User: The target is the ferrous iron transporter FeoA-like domain-containing protein from Bacillota.

Target sequence: MKTLKEAKVKETVIVTAVHGSGAIKRRVMDMGITKGVQIYVRKVAPLGDPIEITVRNYELSIRKADAEIIQVETA

Starting antibody Fv, numbered sequentially along each chain: VH: QVHLVQSGAEVKKPGASVKVSCKASGYTFGNNLIHWVRQAPGQRLEWMGWILPQDGTTRYSQKFQDRVTITRDTSASTAYMELSSLRSEDTAVYYCALEVLIDDHTIIDIWGQGTMVTVSS VL: DIVMTQSPDSLAVSLGERATINCKSSQNLLNRYTGKNYLAWYQQKPGQPPKLLFYWASTRASGVPDRFSGSGSGTDFTLTISSLQAEDVAVYYCHQDYSLRITFGGGTKVEIK

Folding the sequences together gives this model.
């Protein structure tokens, strides 16, 4: 089982599930991170947090704690 | 009500291609995986692939990846499955199927009526 | 890919008797974060698309009669019909969606003896 936290820079992954409950899960899913979505890891900040990603045609930063609830597979 | 309506039956010769359509209604098209699953007469269900209509992301079965293409037309709320280089073994009913959110889990729950594709000389 | 193996391939059961269908996966289907097994059961009658019976191994889908039950965890799963009725004659498939490359079992045909 692999999460977005464990994806490498310049890796493309596909979301298999978003885990957890409550506000964190809803926030992640509201950003468009749902089953089947492609995520490209652009870079990781010097301290390992946040993680800079591309989802479809937009870029966003995601905290390491949020990335831990995003289960992925290599594209 | 959520519906998947597929295009009609097809008869094809070996070597041809077939493109089956799957029109969705009764929900907001785009956010749920649409699968294609086939079943030869008297045989098991075989998964062919899926598409996420919102961004066009696909994943294919290893068996079919060299011959199948799954696409969508968002403005028509329609997914398509095209299978090329047809052989008699491709004679089957082809289903589209939609994942639905149930109890915070997405799973196939809605199926199209099926499209019979017959490949014969 | 995750291989799903069903047994038996076919099963003949007298009306009112118990039918038991087994499914084995090549990988553990238990998601450690949710505590759920990503195993589903589908029923397919002739000329019809499949119908969802269970998800998460043991959670009954809407409209599924109480005589059906799903059990098991990890790699070994069971679908049981406690008292077979005529309308239960069908082929039953297990299915995993633990991976994005989903797979179905080979099916178990249930007939009246």
């Amino acid at each position: 089982m692999k999460t977005l936290k464990e994806a490498k820079v310049k890796e493309t992954v596909i979301v298999t599930a978003v885990h957890g409950s409550g506000a964190i899960k809803r926030r992640v899913m509201d950003m468009g991170i749902t089953k089947g979505v492609q995520i490209y890891v652009r870079k990781v900040a010097p301290l390992g947090d946040p993680i800079e990603i591309t989802v479809r045609n937009y870029e966003l930063s995601i905290r390491k704690a949020d990335a831990e609830i995003i289960q992925v597979e290599t594209a | 009500q959520v519906h998947l309506v597929q295009s009609g039956a097809e008869v094809k010769k070996p070597g041809a291609s077939v493109k089956v359509s799957c029109k969705a209604s009764g929900y907001t098209f785009g956010n749920n995986l649409i699968h294609w699953v086939r079943q030869a007469p008297g045989q098991r269900l075989e998964w062919m692939g899926w598409i996420l209509p919102q961004d066009g992301t696909t994943r294919y079965s290893q068996k079919f990846q060299d011959r199948v293409t799954i696409t969508r037309d968002t403005s028509a709320s329609t997914a398509y499955m095209e299978l090329s280089s047809l052989r008699s073994e491709d004679t089957a009913v082809y289903y589209c199927a939609l994942e639905v959110l149930i109890d915070d889990h997405t799973i196939i729950d809605i199926w199209g009526q099926g499209t019979m594709v017959t490949v014969s000389s | 890919d995750i291989v799903m193996t069903q047994s038996p391939d076919s099963l003949a059961v007298s009306l009112g008797e118990r039918a038991t269908i087994n499914c084995k996966s090549s990988q553990n289907l238990l998601n450690r974060y949710t505590g759920k097994n990503y195993l589903a059961w589908y029923q397919q009658k002739p000329g019809q698309p499949p119908k969802l019976l269970f998800y998460w191994a043991s959670t009954r889908a809407s409209g599924v009669p109480d005589r059906f039950s799903g059990s098991g965890s990890g790699t070994d799963f069971t679908l049981t019909i406690s008292s077979l009725q005529a309308e239960d004659v069908a082929v039953y498939y297990c299915h995993q969606d633990y991976s994005l490359r989903i797979t179905f079992g080979g099916g178990t045909k249930v007939e009246i003896k």

Model: All structures and binding outcomes here are computational predictions, and none comes from an assay.

User: In the model, does light-chain D97Q tighten or loosen the complex?

Model: Neither; the modelled complex is about as tight. Aspartate and glutamine both only graze target K35, which suggests this charge matters little, and light-chain N31 slips off target M1. The starting design remains the template, the best so far.

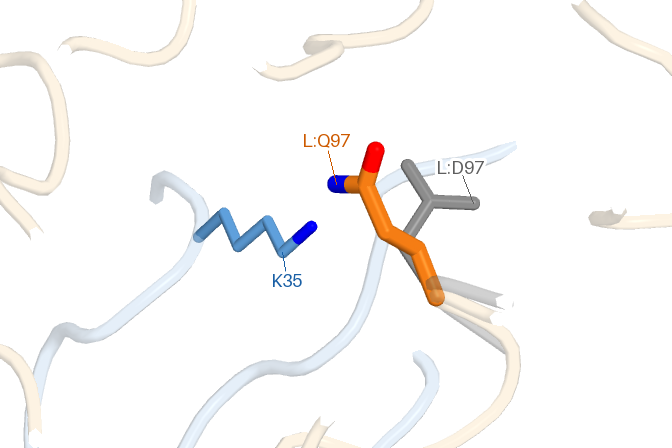
Light-chain D97Q beside target K35, with the old side chain gray, the new one orange and target residues blue. Dashes in these pictures mark polar contacts in a single prediction; the text follows the consensus of the predictions, so the two can differ.

User: Does light-chain N31Y represent an improvement?

Model: No, a predicted regression. The asparagine lies against target M1 and hydrogen-bonds to target Q71, whereas the tyrosine variant has no reliable placement. A bulky ring may not fit this small polar site.

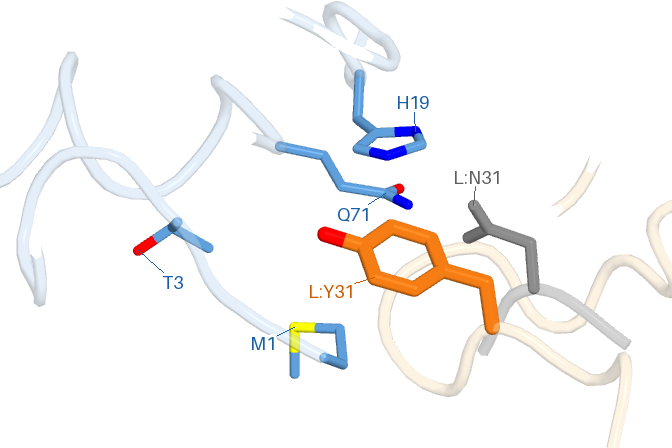
Light-chain N31Y with target M1, T3, H19 and Q71.

User: Would heavy-chain W50S and R59M with light-chain R32I and Y33L be worth keeping?

Model: Not especially; predicted binding barely changes, so the template stays. Heavy-chain S50 loses tryptophan's contact with target G36, and M59 trades a salt bridge to target E73 and a hydrogen bond to the T74 backbone for nonpolar contact with I14. Light-chain I32 and L33 still cover target M1, and L33 keeps H19. New contacts from heavy-chain L33 to target G36 and heavy-chain T57 to target I14 may offset the losses.

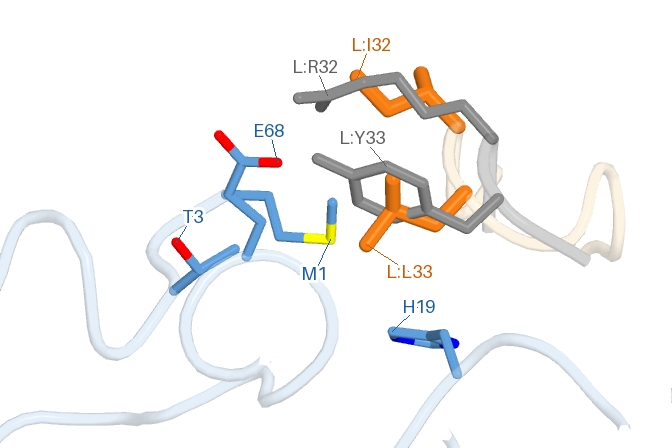
Light-chain Y33L and R32I with target M1, T3, H19 and E68.

User: Would the antibody bind better or worse after heavy-chain D55N, D104S and T106V with light-chain T34R?

Model: Much worse, the model predicts, with no dependable pose. Heavy-chain D55 and T106 touch the target only lightly in the template, but D104 forms a salt bridge with target K25 that serine cannot make. Light-chain T34 rests against target H19, where arginine would bring positive charge near K25. Either could hurt, though neither is isolated.

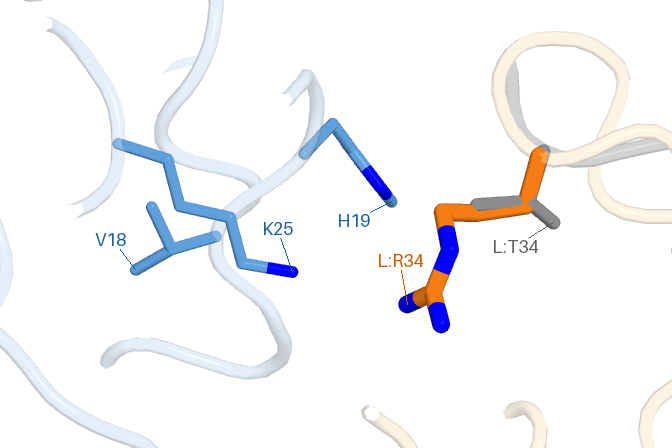
Light-chain T34R, overlaid on the template's pose, with target V18, H19 and K25.

User: Do heavy-chain W50S and L52E with light-chain T34K tighten or loosen the complex?

Model: They loosen the modelled complex and leave its arrangement uncertain. In the template, heavy-chain W50 and L52 cover target G36, with L52 also reaching V37. W50S has already appeared in a tolerated combination, so suspicion falls more on glutamate against this uncharged patch, or lysine beside target H19.

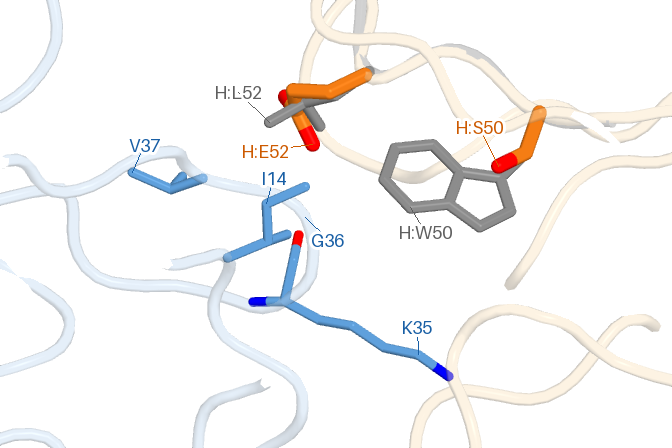
Heavy-chain L52E and W50S, overlaid on the template's pose, with target I14, K35, G36 and V37.

User: Is the variant with heavy-chain L52W, Q54D, D55F and D104E an improvement?

Model: No, a large predicted regression, without a trustworthy pose. The replacements disturb leucine's fit against target G36 and V37, glutamine's hydrogen bond to target R56, and the reach of the acid paired with target K25. Large rings at heavy-chain 52 and 55 may crowd the loop, but the cause is unresolved.

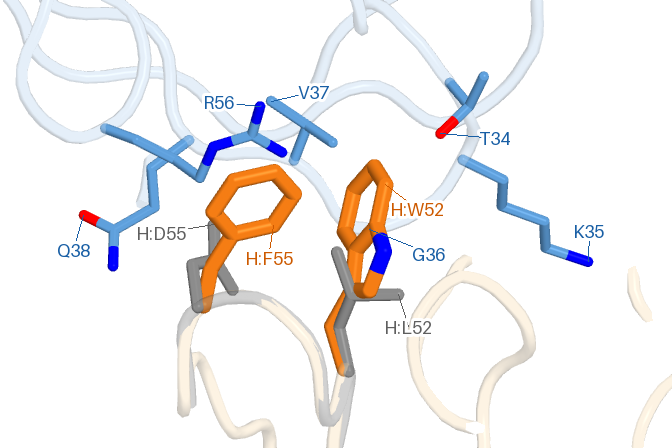
Heavy-chain L52W and D55F, overlaid on the template's pose, with target T34, K35, G36, V37, Q38 and R56.

User: If light-chain T34D were adopted, would it be worth keeping?

Model: Yes, predicted binding improves greatly, and this becomes the template. Aspartate rests against target H19 just as threonine does, while light-chain Y33 gains contact with target K2 and Q71. Negative charge plausibly suits the surroundings of target H19 and K25, although the contacts alone do not explain so large a gain.

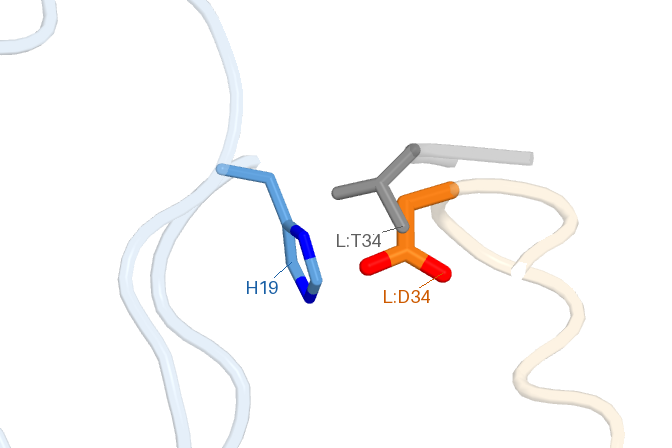
Light-chain T34D beside target H19.

User: Is binding better or worse after heavy-chain E99D with light-chain D97Y and S99R?

Model: Better, by prediction, and all three enter the template. The shorter heavy-chain D99 keeps the salt bridge to target K35 but lies less closely along it. Light-chain Y97 makes no lasting contact, while R99 reaches target M1 where serine only brushes E73. Heavy-chain D104 loses its salt bridge to target K25, and light-chain N31 loses target M1, so the source of the gain is unclear.

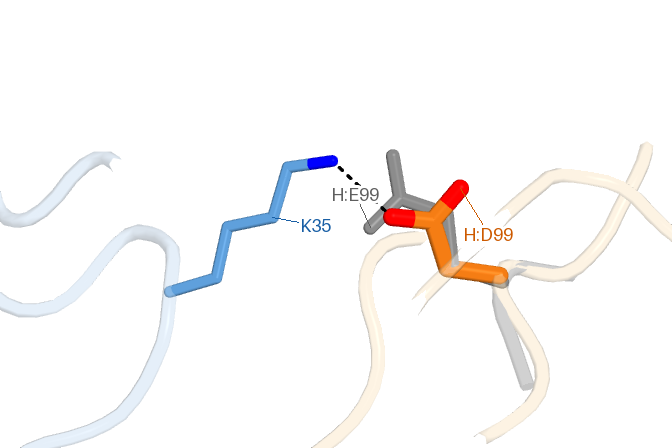
Heavy-chain E99D beside target K35.

User: Do heavy-chain R59N and light-chain D34L, Y38F and Y98F tighten or loosen the complex?

Model: They loosen it greatly in the model. Heavy-chain N59 only skims target I14, giving up arginine's contacts with E73, T74 and A75. Light-chain L34 still meets target H19 but lacks the charge, F38 loses tyrosine's faint contacts, and F98 eases away from target M1. Losing the light-chain acid is a plausible contributor, given the T34D result.

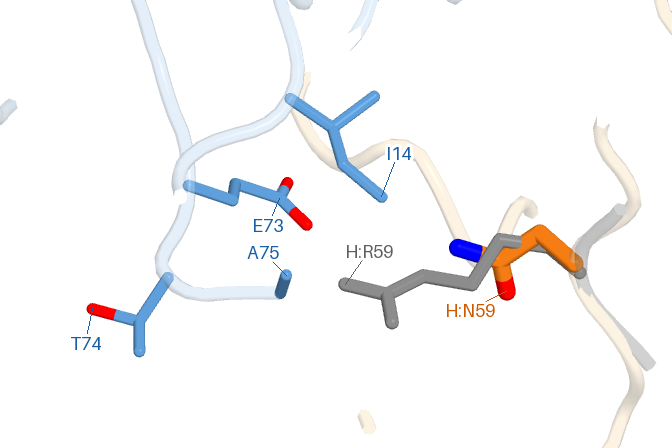
Heavy-chain R59N with target I14, E73, T74 and A75.

User: Does heavy-chain D104N with light-chain N31W, Y38V and L100F represent an improvement?

Model: No, a severe predicted regression, with no credible pose. In the template, heavy-chain D104 makes a backbone hydrogen bond with target K25, light-chain N31 bonds to target Q71, and light-chain L100 nestles against target I14, T16 and E73. Tryptophan at light-chain 31 echoes the N31Y setback, though the other replacements may contribute.

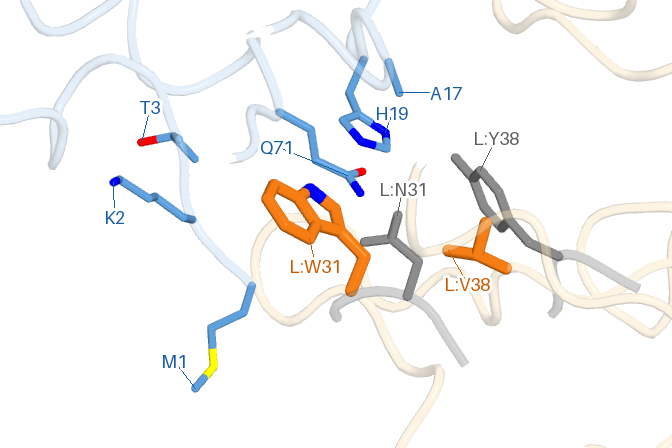
Light-chain N31W and Y38V with target M1, K2, T3, A17, H19 and Q71.

User: Would heavy-chain T106F with light-chain Y33I, Y98L and I102T be worth keeping?

Model: Yes, predicted binding improves, and the set joins the template. Heavy-chain F106 lies along target K35 in place of a backbone hydrogen bond, perhaps suiting lysine's hydrocarbon stem. Light-chain I33 trades target K2 and T3 for M1 while keeping H19 and Q71. Light-chain L98 retains target M1, and T102 stays clear of the interface. Heavy-chain D104 also regains its salt bridge to target K25, and light-chain N31 returns to target M1. The credit belongs to the group.

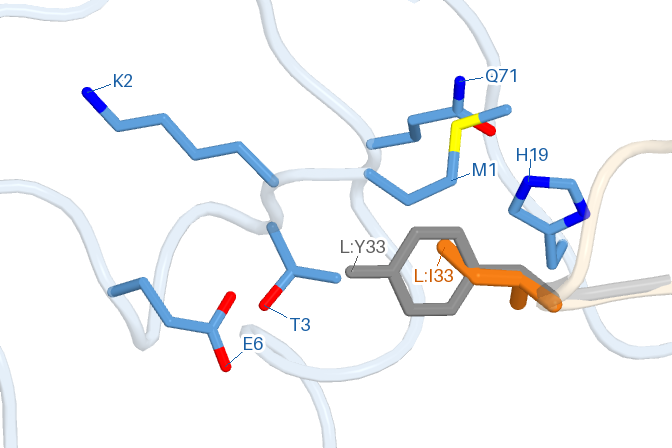
Light-chain Y33I with target M1, K2, T3, E6, H19 and Q71.

User: Would binding be better or worse after heavy-chain D55N with light-chain R99K and L100F?

Model: Far worse, in the prediction. Light-chain F100 keeps leucine's contacts and adds target V15 and K35, while K99, like arginine, only grazes target E73. Heavy-chain N55 leaves target R56, and heavy-chain W50, T57 and D104 lose their hold on target G36, Q38 and K25, respectively. Despite new contacts elsewhere, the larger ring may be wedging the heavy chain out of position, or the missing acid may matter.

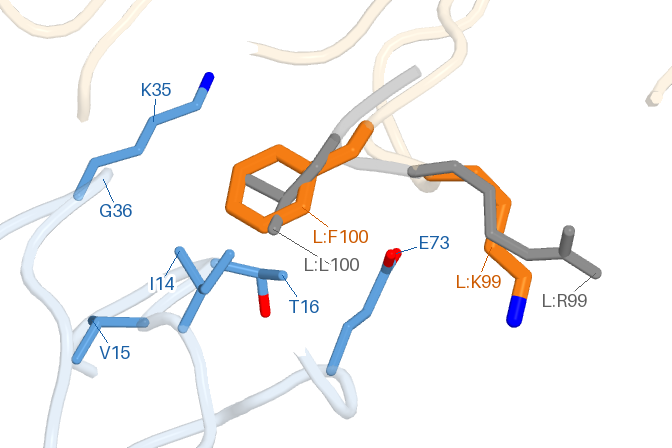
Light-chain L100F and R99K with target I14, V15, T16, K35, G36 and E73.

User: Do heavy-chain D55S and light-chain N31Q, D34E and R99L tighten or loosen the complex?

Model: Neither; predicted binding is similar, and the template stays. The longer light-chain E34 adds hydrogen bonds to target H19 and the G20 backbone, plus a salt bridge to K25, while heavy-chain D104 loses its own bridge to that lysine. Light-chain Q31 moves from target M1 and Q71 to H19, and light-chain R32 and I33 also release M1. Heavy-chain S55 leaves target R56, and light-chain L99 stays peripheral. Gains and losses appear to cancel.

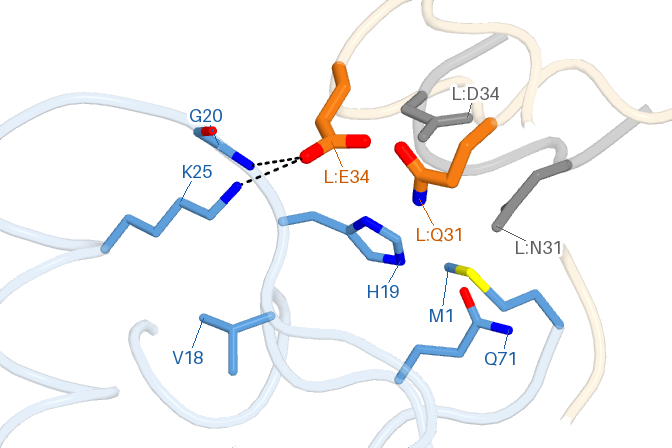
Light-chain D34E and N31Q with target M1, V18, H19, G20, K25 and Q71.

User: Is the variant with heavy-chain L33D, R59Y and D99G and light-chain D34G an improvement?

Model: No, a large predicted regression, and its placement is unreliable. It removes the leucine against target K35, the aspartate paired with that lysine, the arginine meeting target T74 and A75, and the acid beside target H19. With so many supports altered together, none can be singled out.

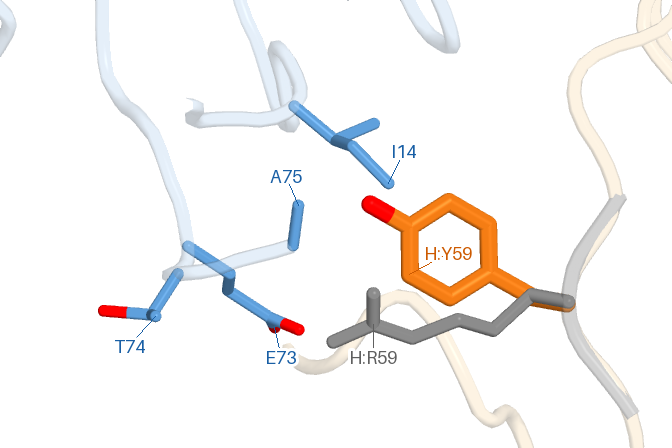
Heavy-chain R59Y, overlaid on the template's pose, with target I14, E73, T74 and A75.

User: If heavy-chain L33W were adopted, would it be worth keeping?

Model: No, predicted binding declines sharply. Leucine sits against target K35; tryptophan keeps that contact, hydrogen-bonds to the K35 backbone and reaches G36. These contacts do not explain the decline, though the ring may be too bulky here.

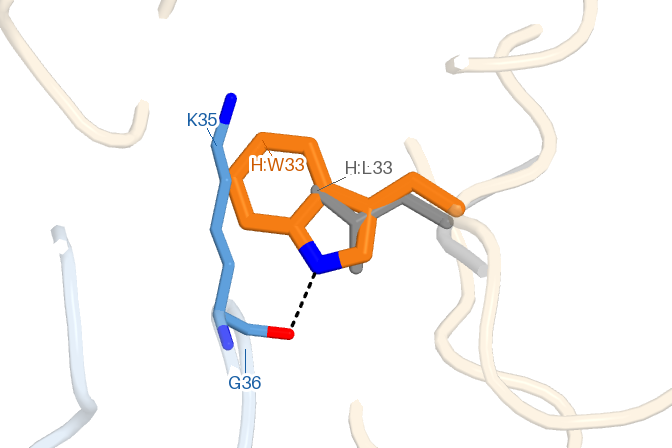
Heavy-chain L33W with target K35 and G36.

User: Which design is best overall, and what does this target want?

Model: The best is the template from round eleven, confidently modelled and predicted to bind far better than the start. It carries heavy-chain E99D and T106F with light-chain Y33I, T34D, D97Y, Y98L, S99R and I102T.

Its sequence is: VH: QVHLVQSGAEVKKPGASVKVSCKASGYTFGNNLIHWVRQAPGQRLEWMGWILPQDGTTRYSQKFQDRVTITRDTSASTAYMELSSLRSEDTAVYYCALDVLIDDHFIIDIWGQGTMVTVSS VL: DIVMTQSPDSLAVSLGERATINCKSSQNLLNRIDGKNYLAWYQQKPGQPPKLLFYWASTRASGVPDRFSGSGSGTDFTLTISSLQAEDVAVYYCHQYLRLRTTFGGGTKVEIK

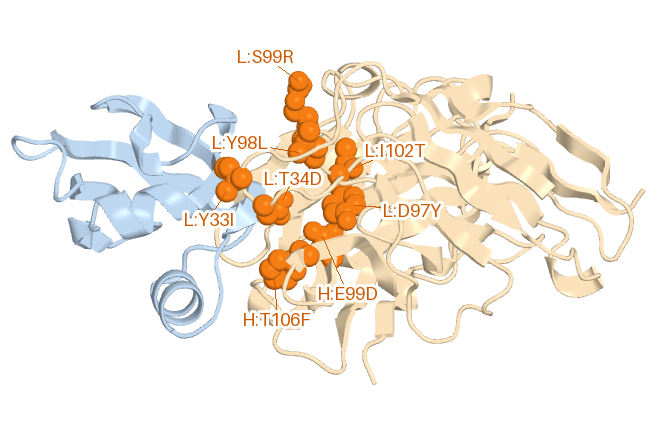
The whole final complex, with the target pale blue, the binder pale orange and side chains that differ from the start as orange spheres.

The predictions favor an acid at light-chain 34 beside target H19, the only gain traced to a single replacement. They also favor surrounding target K35 with an acid at heavy-chain 99 and nonpolar side chains at 33 and 106, and pairing heavy-chain D104 with target K25.

Target M1 appears suited to aliphatic side chains at light-chain 33 and 98, with a small amide at 31 bonding to target Q71. Leucines fit at light-chain 100, against target I14, T16 and E73, and at heavy-chain 52, against target G36 and V37. Polar heavy-chain Q54 and T57 meet target R56 and Q38.

The predictions argue against large aromatics at light-chain 31 and heavy-chain 33. Less certainly, since these come only in combinations, they disfavor rings at light-chain 100 or heavy-chain 52, and basic or uncharged replacements for the acid at light-chain 34. Extra contacts alone do not ensure better predicted binding.